The target is a vertebrate MADS-box domain-containing protein, a member of a family of transcription factors.

Target sequence: MGRKKIQISRIVDQRNRQVTFTKRKFGLMKKAYELSVLCDCEIALIIFNSTNRLFQYASTDMDKVLLKYTEYSEPHESRTNTDILEVERFHQLSFEFLRL

The site includes a helical stretch bearing D63, L66, L67, Y69, T70 and E71, the loop from Y72 to R79 that follows it, and the strand residues I46 and F48. The binder is a nanobody, numbered sequentially along its chain rather than by an antibody scheme.

Starting design: QVQLQESGGGLVQPGGSLRLSCAASGRTDNIIHMSWFRQAPGKEREFVAVAYPAIGRKFYADSVQGRFTVSRDDAKNTVYLQMNSLKPEDTAVYYCAIHRFSSSGYALTYWGQGTQVTVSA

Structure prediction before any mutation:
């Protein structure tokens, strides 16, 4: 592998954390926009920073997406950070097993 | 698991007021939204009001905007629907719902049994 593996943990330096938040928030919203247009789907993102300031993105209108979500009555997938870490851990273990 | 029990329905004259209550028990953490729906005879269930507690937002169906208010008493695990300036068109069974996520990787909606509201002269 030619790429350095990035450790994801809380950034301690406040100035670096703010710069990283701004850049990654914009990148996330851009990816959400691309997904919405490329795959013809409606997206809403809601972000609270470490001081509880709210930032949002919606592909159409936040109120319209939230109302659609409210009226959606079927069970649906819901992911958390724990779920993401478990998938990554499973992939890493499977990759190592196959190399043996 | 969440169990929901609605109360406060009844018969009221046009222009009157009622307050519906929805008492929640069981798993009441990780709530995404709390909502009210209604179903009149021969019609499909329709959205009335919703609260998204994490973002402090509330939405109402156009037909009830300005007349109904959804709220929550966290200490009592109770959701309310204040209904003012009631009209005959508001006659329906009213259902409380809580949408929450669980450790299974899914979000689910839990429904109450409903409470009847009748608005007639």
């Amino acid at each position: 592998m030619g790429r350095k593996k990035i450790q994801i943990s809380r950034i301690v330096d406040q100035r670096n954390r703010q710069v990283t938040f701004t850049k990654r928030k914009f990148g996330l919203m851009k990816k959400a926009y691309e997904l919405s247009v490329l795959c013809d789907c409606e997206i809403a993102l809601i972000i609270f920073n470490s001081t509880n300031r709210l930032f949002q993105y919606a592909s159409t209108d936040m109120d319209k997406v939230l109302l659609k979500y409210t009226e959606y009555s079927e069970p649906h997938e819901s992911r958390t950070n724990t779920d993401i870490l478990e998938v990554e851990r499973f992939h890493q273990l499977s990759f190592e097993f196959l190399r043996l | 698991q969440v169990q929901l029990q609605e109360s406060g329905g009844g018969l009221v004259q046009p222009g009157g007021s009622l307050r519906l209550s929805c008492a929640a028990s069981g798993r009441t953490d990780n709530i995404i939204h709390m909502s009210w729906f209604r179903q009149a005879p021969g019609k499909e269930r329709e959205f009335v009001a919703v609260a998204y507690p994490a973002i402090g937002r509330k939405f109402y169906a156009d037909s009830v905007q300005g007349r109904f208010t959804v709220s929550r008493d966290d200490a009592k695990n109770t959701v309310y629907l204040q209904m003012n300036s009631l009209k005959p068109e508001d006659t329906a069974v009213y259902y409380c719902a809580i949408h929450r996520f669980s450790s299974s990787g899914y979000a689910l909606t839990y429904w109450g049994q409903g409470t009847q509201v009748t608005v007639s002269a």

All structures and outcomes here are computed, and none has been checked by experiment. Each design is made from, and compared with, the baseline, meaning the best design so far. Mutations always refer to the binder.

Is the design with I32E, Y106L and T109Q predicted to bind better than the baseline, worse, or the same?

Result: Worse. In the baseline, CDR1 residue I32 rests against target Y69, while in CDR3, Y106 lies on target H76 and T109 grazes target Y72. The mutations put a charge at one ring contact and remove an aromatic partner from another. Either could be costly, but the design has no reliable pose to show which.

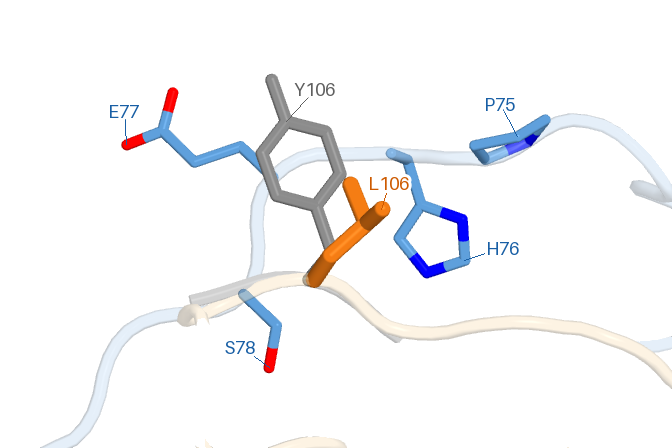
Y106L near target P75, H76, E77 and S78, with the old side chain gray, the new one orange and the target's residues blue. These views use one predicted model apiece and draw its polar contacts as dashes; only those that persist from model to model count as bonds in the text.

Do V50Y, F101S and G105N together favor or disfavor predicted binding?

Result: They strongly disfavor it. CDR2 residue V50 sits against target T70. In CDR3, F101 brushes target S78, and G105 forms a backbone-to-backbone hydrogen bond with it. Tyrosine may crowd T70, and asparagine may restrict a backbone that needs glycine's freedom, but the new pose is too uncertain to confirm either.

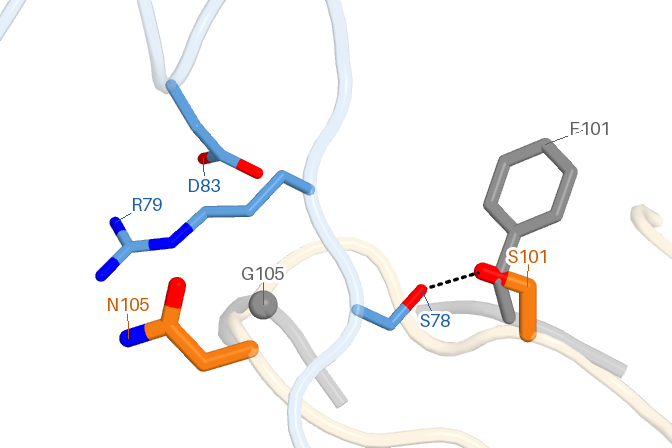
G105N and F101S near target S78, R79 and D83.

Does H99N make the binder bind better in the model?

Result: No, it is predicted to bind worse. CDR3 residue H99 hydrogen-bonds to target Y69 and H76 and also leans on Y69. With asparagine, no dependable pose emerges. Asparagine can still form hydrogen bonds, so the loss suggests that histidine's ring or reach matters.

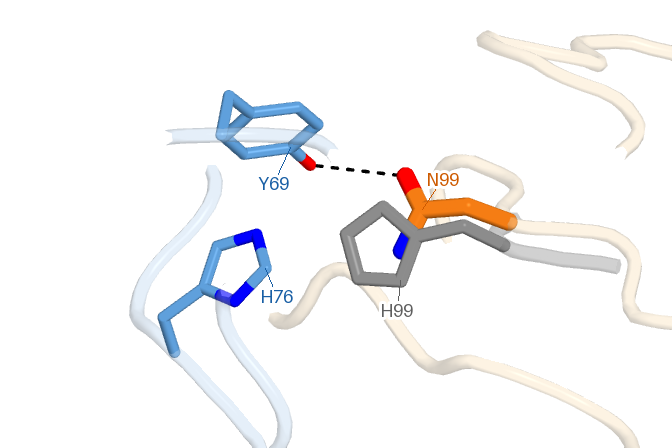
H99N near target Y69 and H76.

Do R57K, F59L and T109K together help, hurt or leave predicted binding unchanged?

Result: They help. In CDR2, K57 keeps arginine's salt bridge to target D63 and adds contact with L66, while L59 covers target D63, L66 and L67 as phenylalanine does. Where T109 only grazes target Y72, the longer K109 hydrogen-bonds to the backbone of T70 and Y72. Binder framework residue F37 gains contact with target E71, although binder H99 loses its bond to Y69. This comparison cannot divide the credit, and all three mutations enter the baseline.

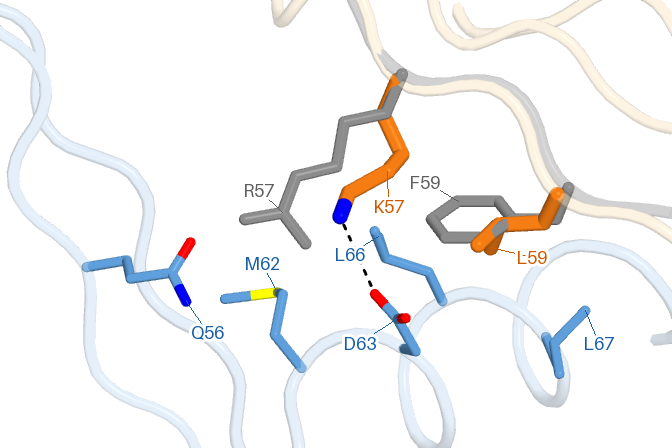
F59L and R57K near target Q56, M62, D63, L66 and L67.

True or false: Y52I, I55Y and L59K together would boost predicted affinity.

Result: False; it falls sharply. All three lie in CDR2. Y52 hydrogen-bonds to target T70 and to the backbone of L66 and T70, while pressing against L66 and Y69. I55 meets target I46 and F48, and L59 covers D63, L66 and L67. Losing the hydroxyl, adding bulk and placing a charge beside leucines are all plausible causes, but the model gives no trustworthy pose.

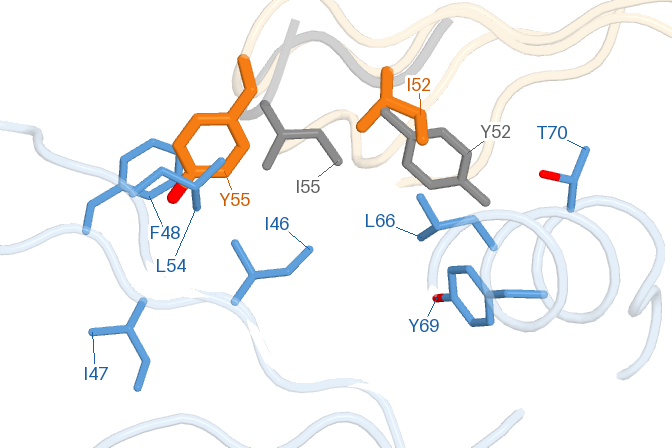
Y52I and I55Y, laid onto the earlier design's pose, near target I46, I47, F48, L54, L66, Y69 and T70.

How should the design with I32Y, Y52V and L59I rank against the baseline in predicted binding?

Result: Far below it, again without a reliable pose. Valine cannot supply Y52's side-chain hydrogen bonds or its broad contact with target L66 and Y69. The other mutations reshape the side chains facing target Y69 and L67, so Y52V is a suspect rather than an established cause.

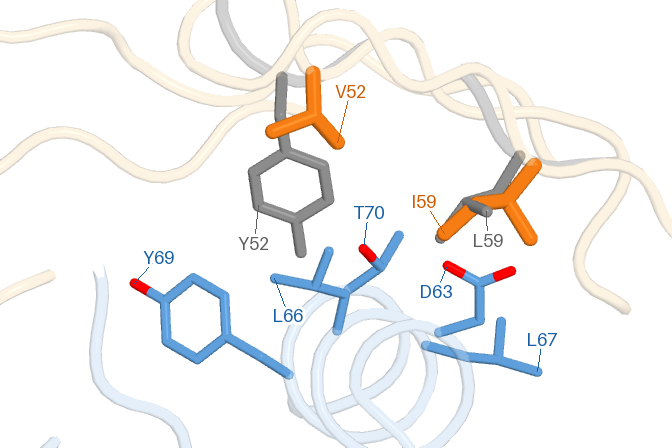
L59I and Y52V near target D63, L66, L67, Y69 and T70.

Is I32T expected to bind better than the baseline, worse, or the same?

Result: Worse. The smaller, more polar threonine only skims target Y69, where isoleucine makes solid contact. Binder H33 loses contact with target T70, and binder Y52 loses its bond to that residue's backbone. Binder I55 gains contact with target L54, and H99 trades its bond to target H76 for one to the Y72 backbone, but these apparently do not compensate.

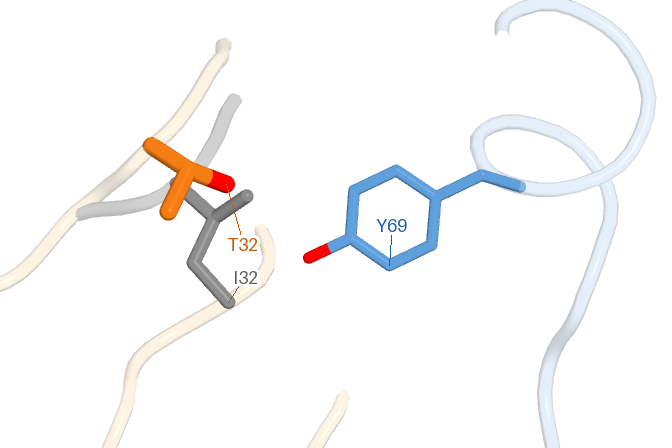
I32T near target Y69.

Does L108F favor or disfavor predicted binding?

Result: It favors it. This CDR3 position lies against target P75 both before and after. Aromatic rings often stack well on proline, which may explain the gain. Binder H99 also switches its hydrogen bond from target H76 to the backbone of Y72. F108 joins the baseline.

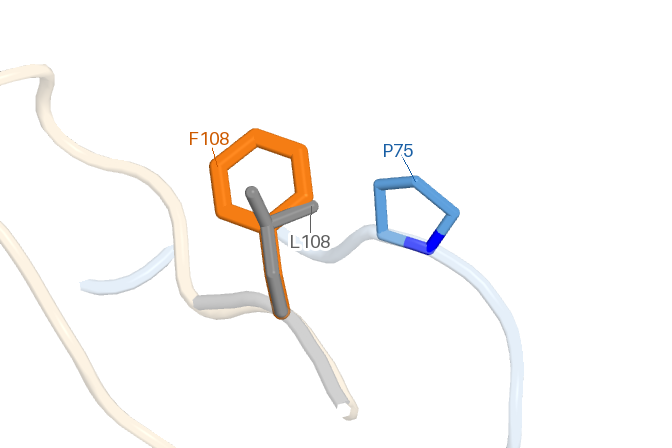
L108F near target P75.

Does H33N make the binder bind better in the model?

Result: Yes, predicted binding goes up. CDR1 residue H33 rests on target Y69, whereas N33 only lightly touches Y69 and T70. Binder K109 also loses its bond to the target Y72 backbone, so the contacts do not explain the improvement. N33 is carried forward.

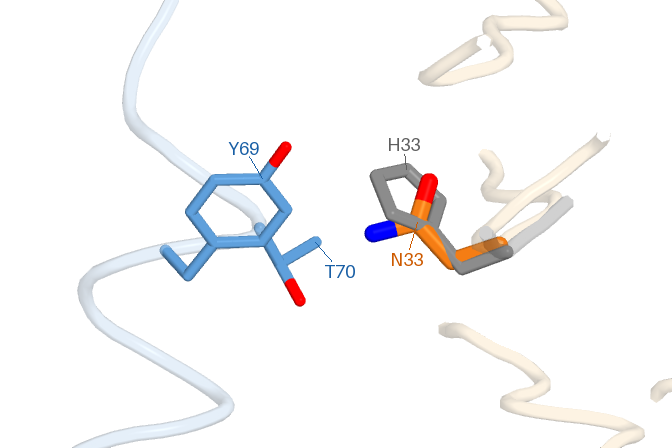
H33N near target Y69 and T70.

Does Y52R help, hurt or leave predicted binding unchanged?

Result: It hurts badly, leaving no dependable pose. Y52 combines hydrogen bonds to target T70 and the L66 backbone with contact against L66 and Y69. Arginine can donate hydrogen bonds, but it is charged and flexible. Like the combined designs with isoleucine or valine here, this is consistent with a need for both tyrosine's ring and its hydroxyl.

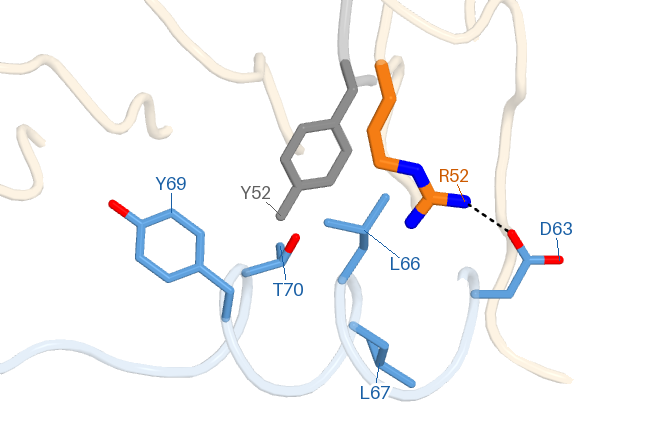
Y52R near target D63, L66, L67, Y69 and T70.

True or false: I32P would boost predicted affinity.

Result: False; it drops steeply. Isoleucine's contact with target Y69 goes, and proline finds no lasting partner. Binder Y52 loses both Y69 and its bond to the target L66 backbone, and binder F37 leaves target T70. Despite some gains at binder K57, L59 and K109, proline probably reshapes CDR1 enough to unsettle the center of the interface.

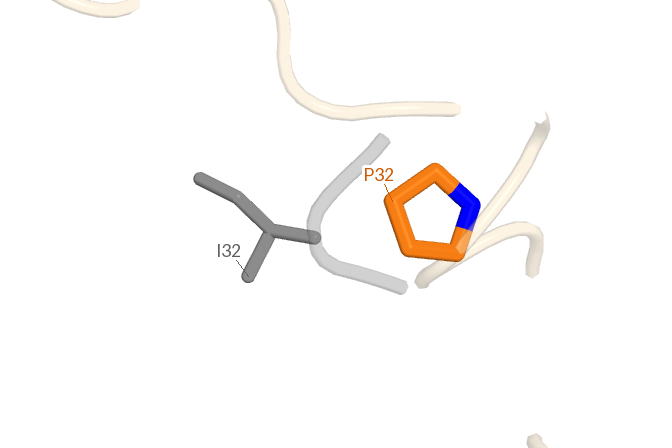
Close-up of I32P, with the old binder laid onto the new pose.

How should the design with I32L, K57R and Y106K rank against the baseline in predicted binding?

Result: Far below it. L32 still meets target Y69. R57 keeps the salt bridge to target D63 and adds a hydrogen bond to Q56 and contact with M62. K106 retains tyrosine's contact with target H76 but not with E77. Losing that ring may matter, but the contacts hardly account for so large a fall, and no mutation is isolated.

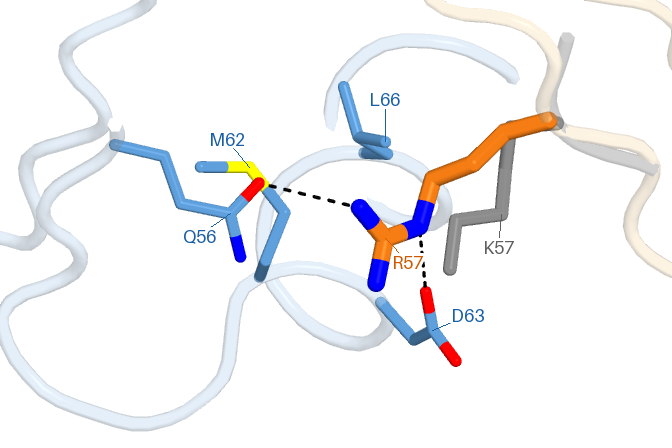
K57R near target Q56, M62, D63 and L66.

Is A54I expected to bind better than the baseline, worse, or the same?

Result: About the same. This CDR2 position only brushes target F48 with either side chain, so the extra hydrophobic bulk seems to find little to hold. The baseline keeps A54.

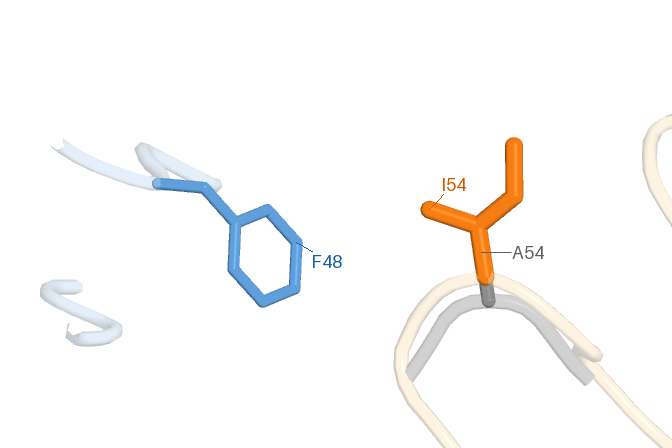
A54I near target F48.

Does Y106F favor or disfavor predicted binding?

Result: Neither, it seems. Phenylalanine lies against target H76 and E77 just as tyrosine does, suggesting that the hydroxyl contributes little. The baseline keeps Y106.

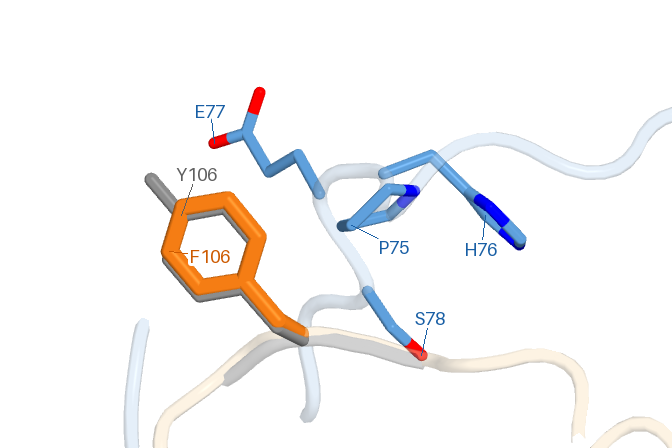
Y106F near target P75, H76, E77 and S78.

Does H99P make the binder bind better in the model?

Result: No, it is predicted to bind far worse. H99 contacts target Y69 and T70 and hydrogen-bonds to the Y72 backbone, while proline merely grazes Y69. Binder F37 loses target T70, and binder Y52 loses target Y69 and its bond to the L66 backbone. Together with H99N, this suggests that the position needs a ring that can also form hydrogen bonds.

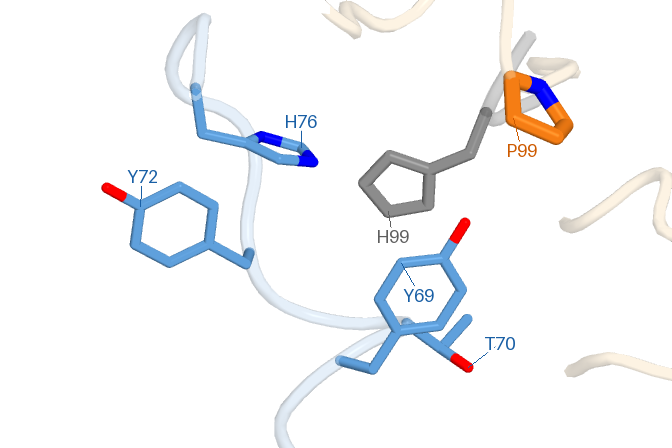
H99P near target Y69, T70, Y72 and H76.

Does Y106R help, hurt or leave predicted binding unchanged?

Result: It hurts badly. Firm contact with target H76 and E77 gives way to glancing touches from P75 to S78, with no salt bridge to E77. Binder H99 shifts too, giving up target T70 and the Y72 backbone for hydrogen bonds to Y69 and H76. Since phenylalanine is tolerated, while the designs with leucine, lysine or arginine all fall, an aromatic ring appears to be what counts here.

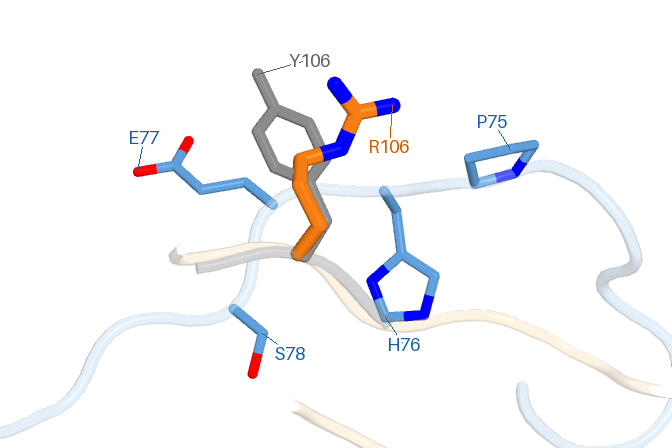
Y106R near target P75, H76, E77 and S78.

True or false: K109T would boost predicted affinity.

Result: False; it goes down. Restoring the starting threonine preserves contact with target S73 but loses the hydrogen bond to the T70 backbone, probably because the side chain is too short. This isolates one of the three mutations adopted together earlier and shows that lysine contributes in the current baseline.

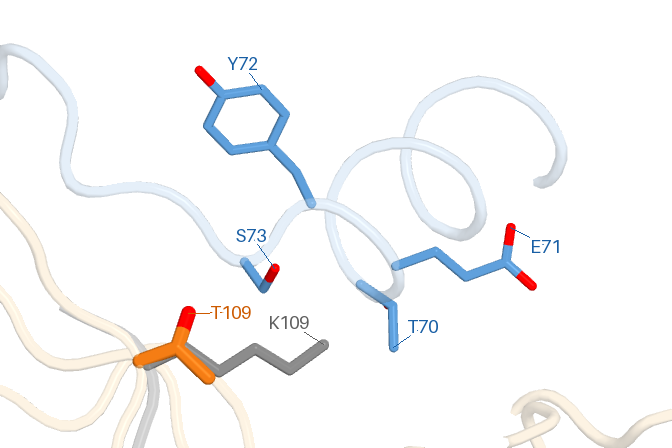
K109T near target T70, E71, Y72 and S73.

How should I32Y rank against the baseline in predicted binding?

Result: Far below it. Despite its size, tyrosine makes only faint contact with target Y69. As with proline here, binder Y52 loses Y69 and its bond to the target L66 backbone, while binder L59 and K109 gain contacts. With threonine also falling short, the position seems to suit a medium-sized, branched hydrophobic side chain.

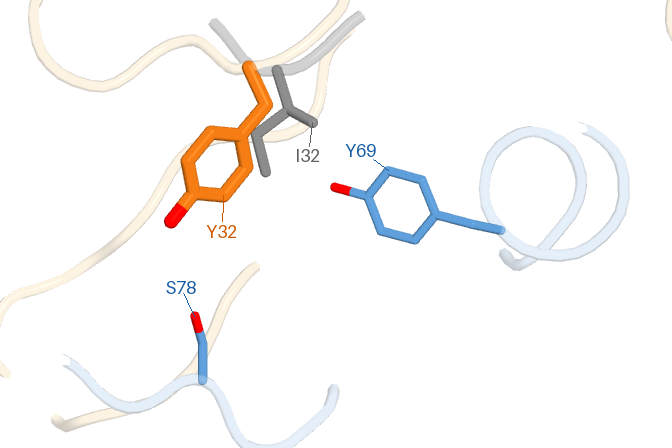
I32Y near target Y69 and S78.

Is F101H expected to bind better than the baseline, worse, or the same?

Result: About the same. Phenylalanine only brushes target S78, whereas histidine hydrogen-bonds to it and contacts S78 and T80. Binder K57 also gains contact with target L66. The added contacts bring no clear benefit, perhaps because the new bond merely replaces one with water. The baseline keeps F101.

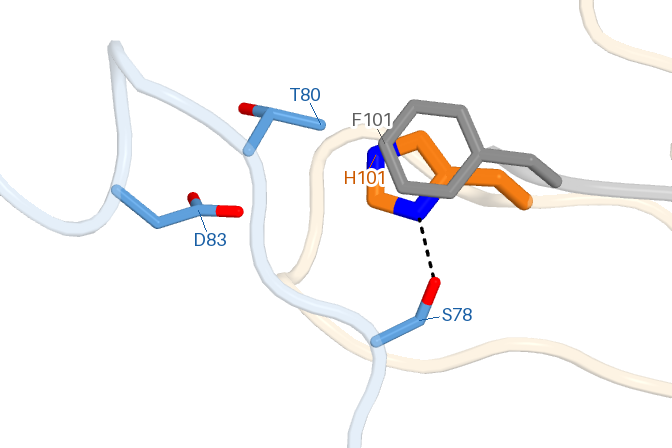
F101H near target S78, T80 and D83.

The best design overall carries H33N, R57K, F59L, L108F and T109K. It is predicted to bind far better than the starting design, although confidence in its modelled interface is only moderate.

Final design: QVQLQESGGGLVQPGGSLRLSCAASGRTDNIINMSWFRQAPGKEREFVAVAYPAIGKKLYADSVQGRFTVSRDDAKNTVYLQMNSLKPEDTAVYYCAIHRFSSSGYAFKYWGQGTQVTVSA

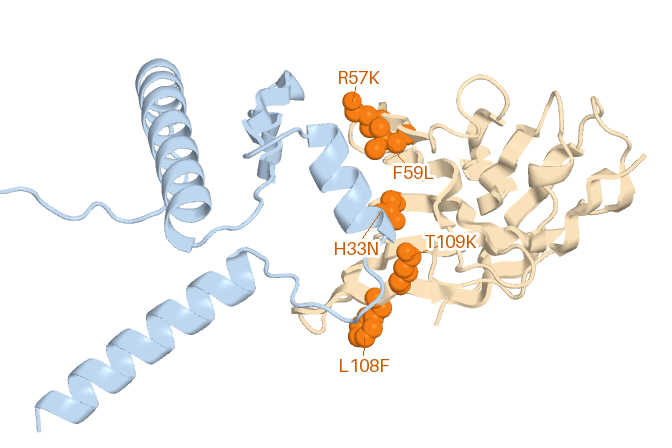
The whole final complex, with the target pale blue, the binder pale orange and the side chains that differ from the start shown as orange spheres.

Against the target helix around L66, Y69 and T70, the predictions favor isoleucine at binder position 32, tyrosine at 52 and histidine at 99, which together supply close packing and hydrogen bonds. They prefer asparagine to histidine at 33, for reasons the contacts leave open. Binder F37, F47 and V50 add contact around target T70, I55 meets target I46 and F48, and K57 and L59 face target D63, with the lysine forming a salt bridge. None of these supporting positions is tested alone.

Along the target loop, the predictions favor aromatic rings at binder position 106, against H76 and E77, and at 108, against P75. Binder G105 and A107 hold the backbone of target S78 and H76, and a lysine at 109 reaches back to the T70 backbone. Positions 54 and 101 tolerate the single mutations tried without clear gain. The predictions argue against threonine, proline or tyrosine at 32, arginine at 52 or 106, asparagine or proline at 99, and shortening 109 to threonine.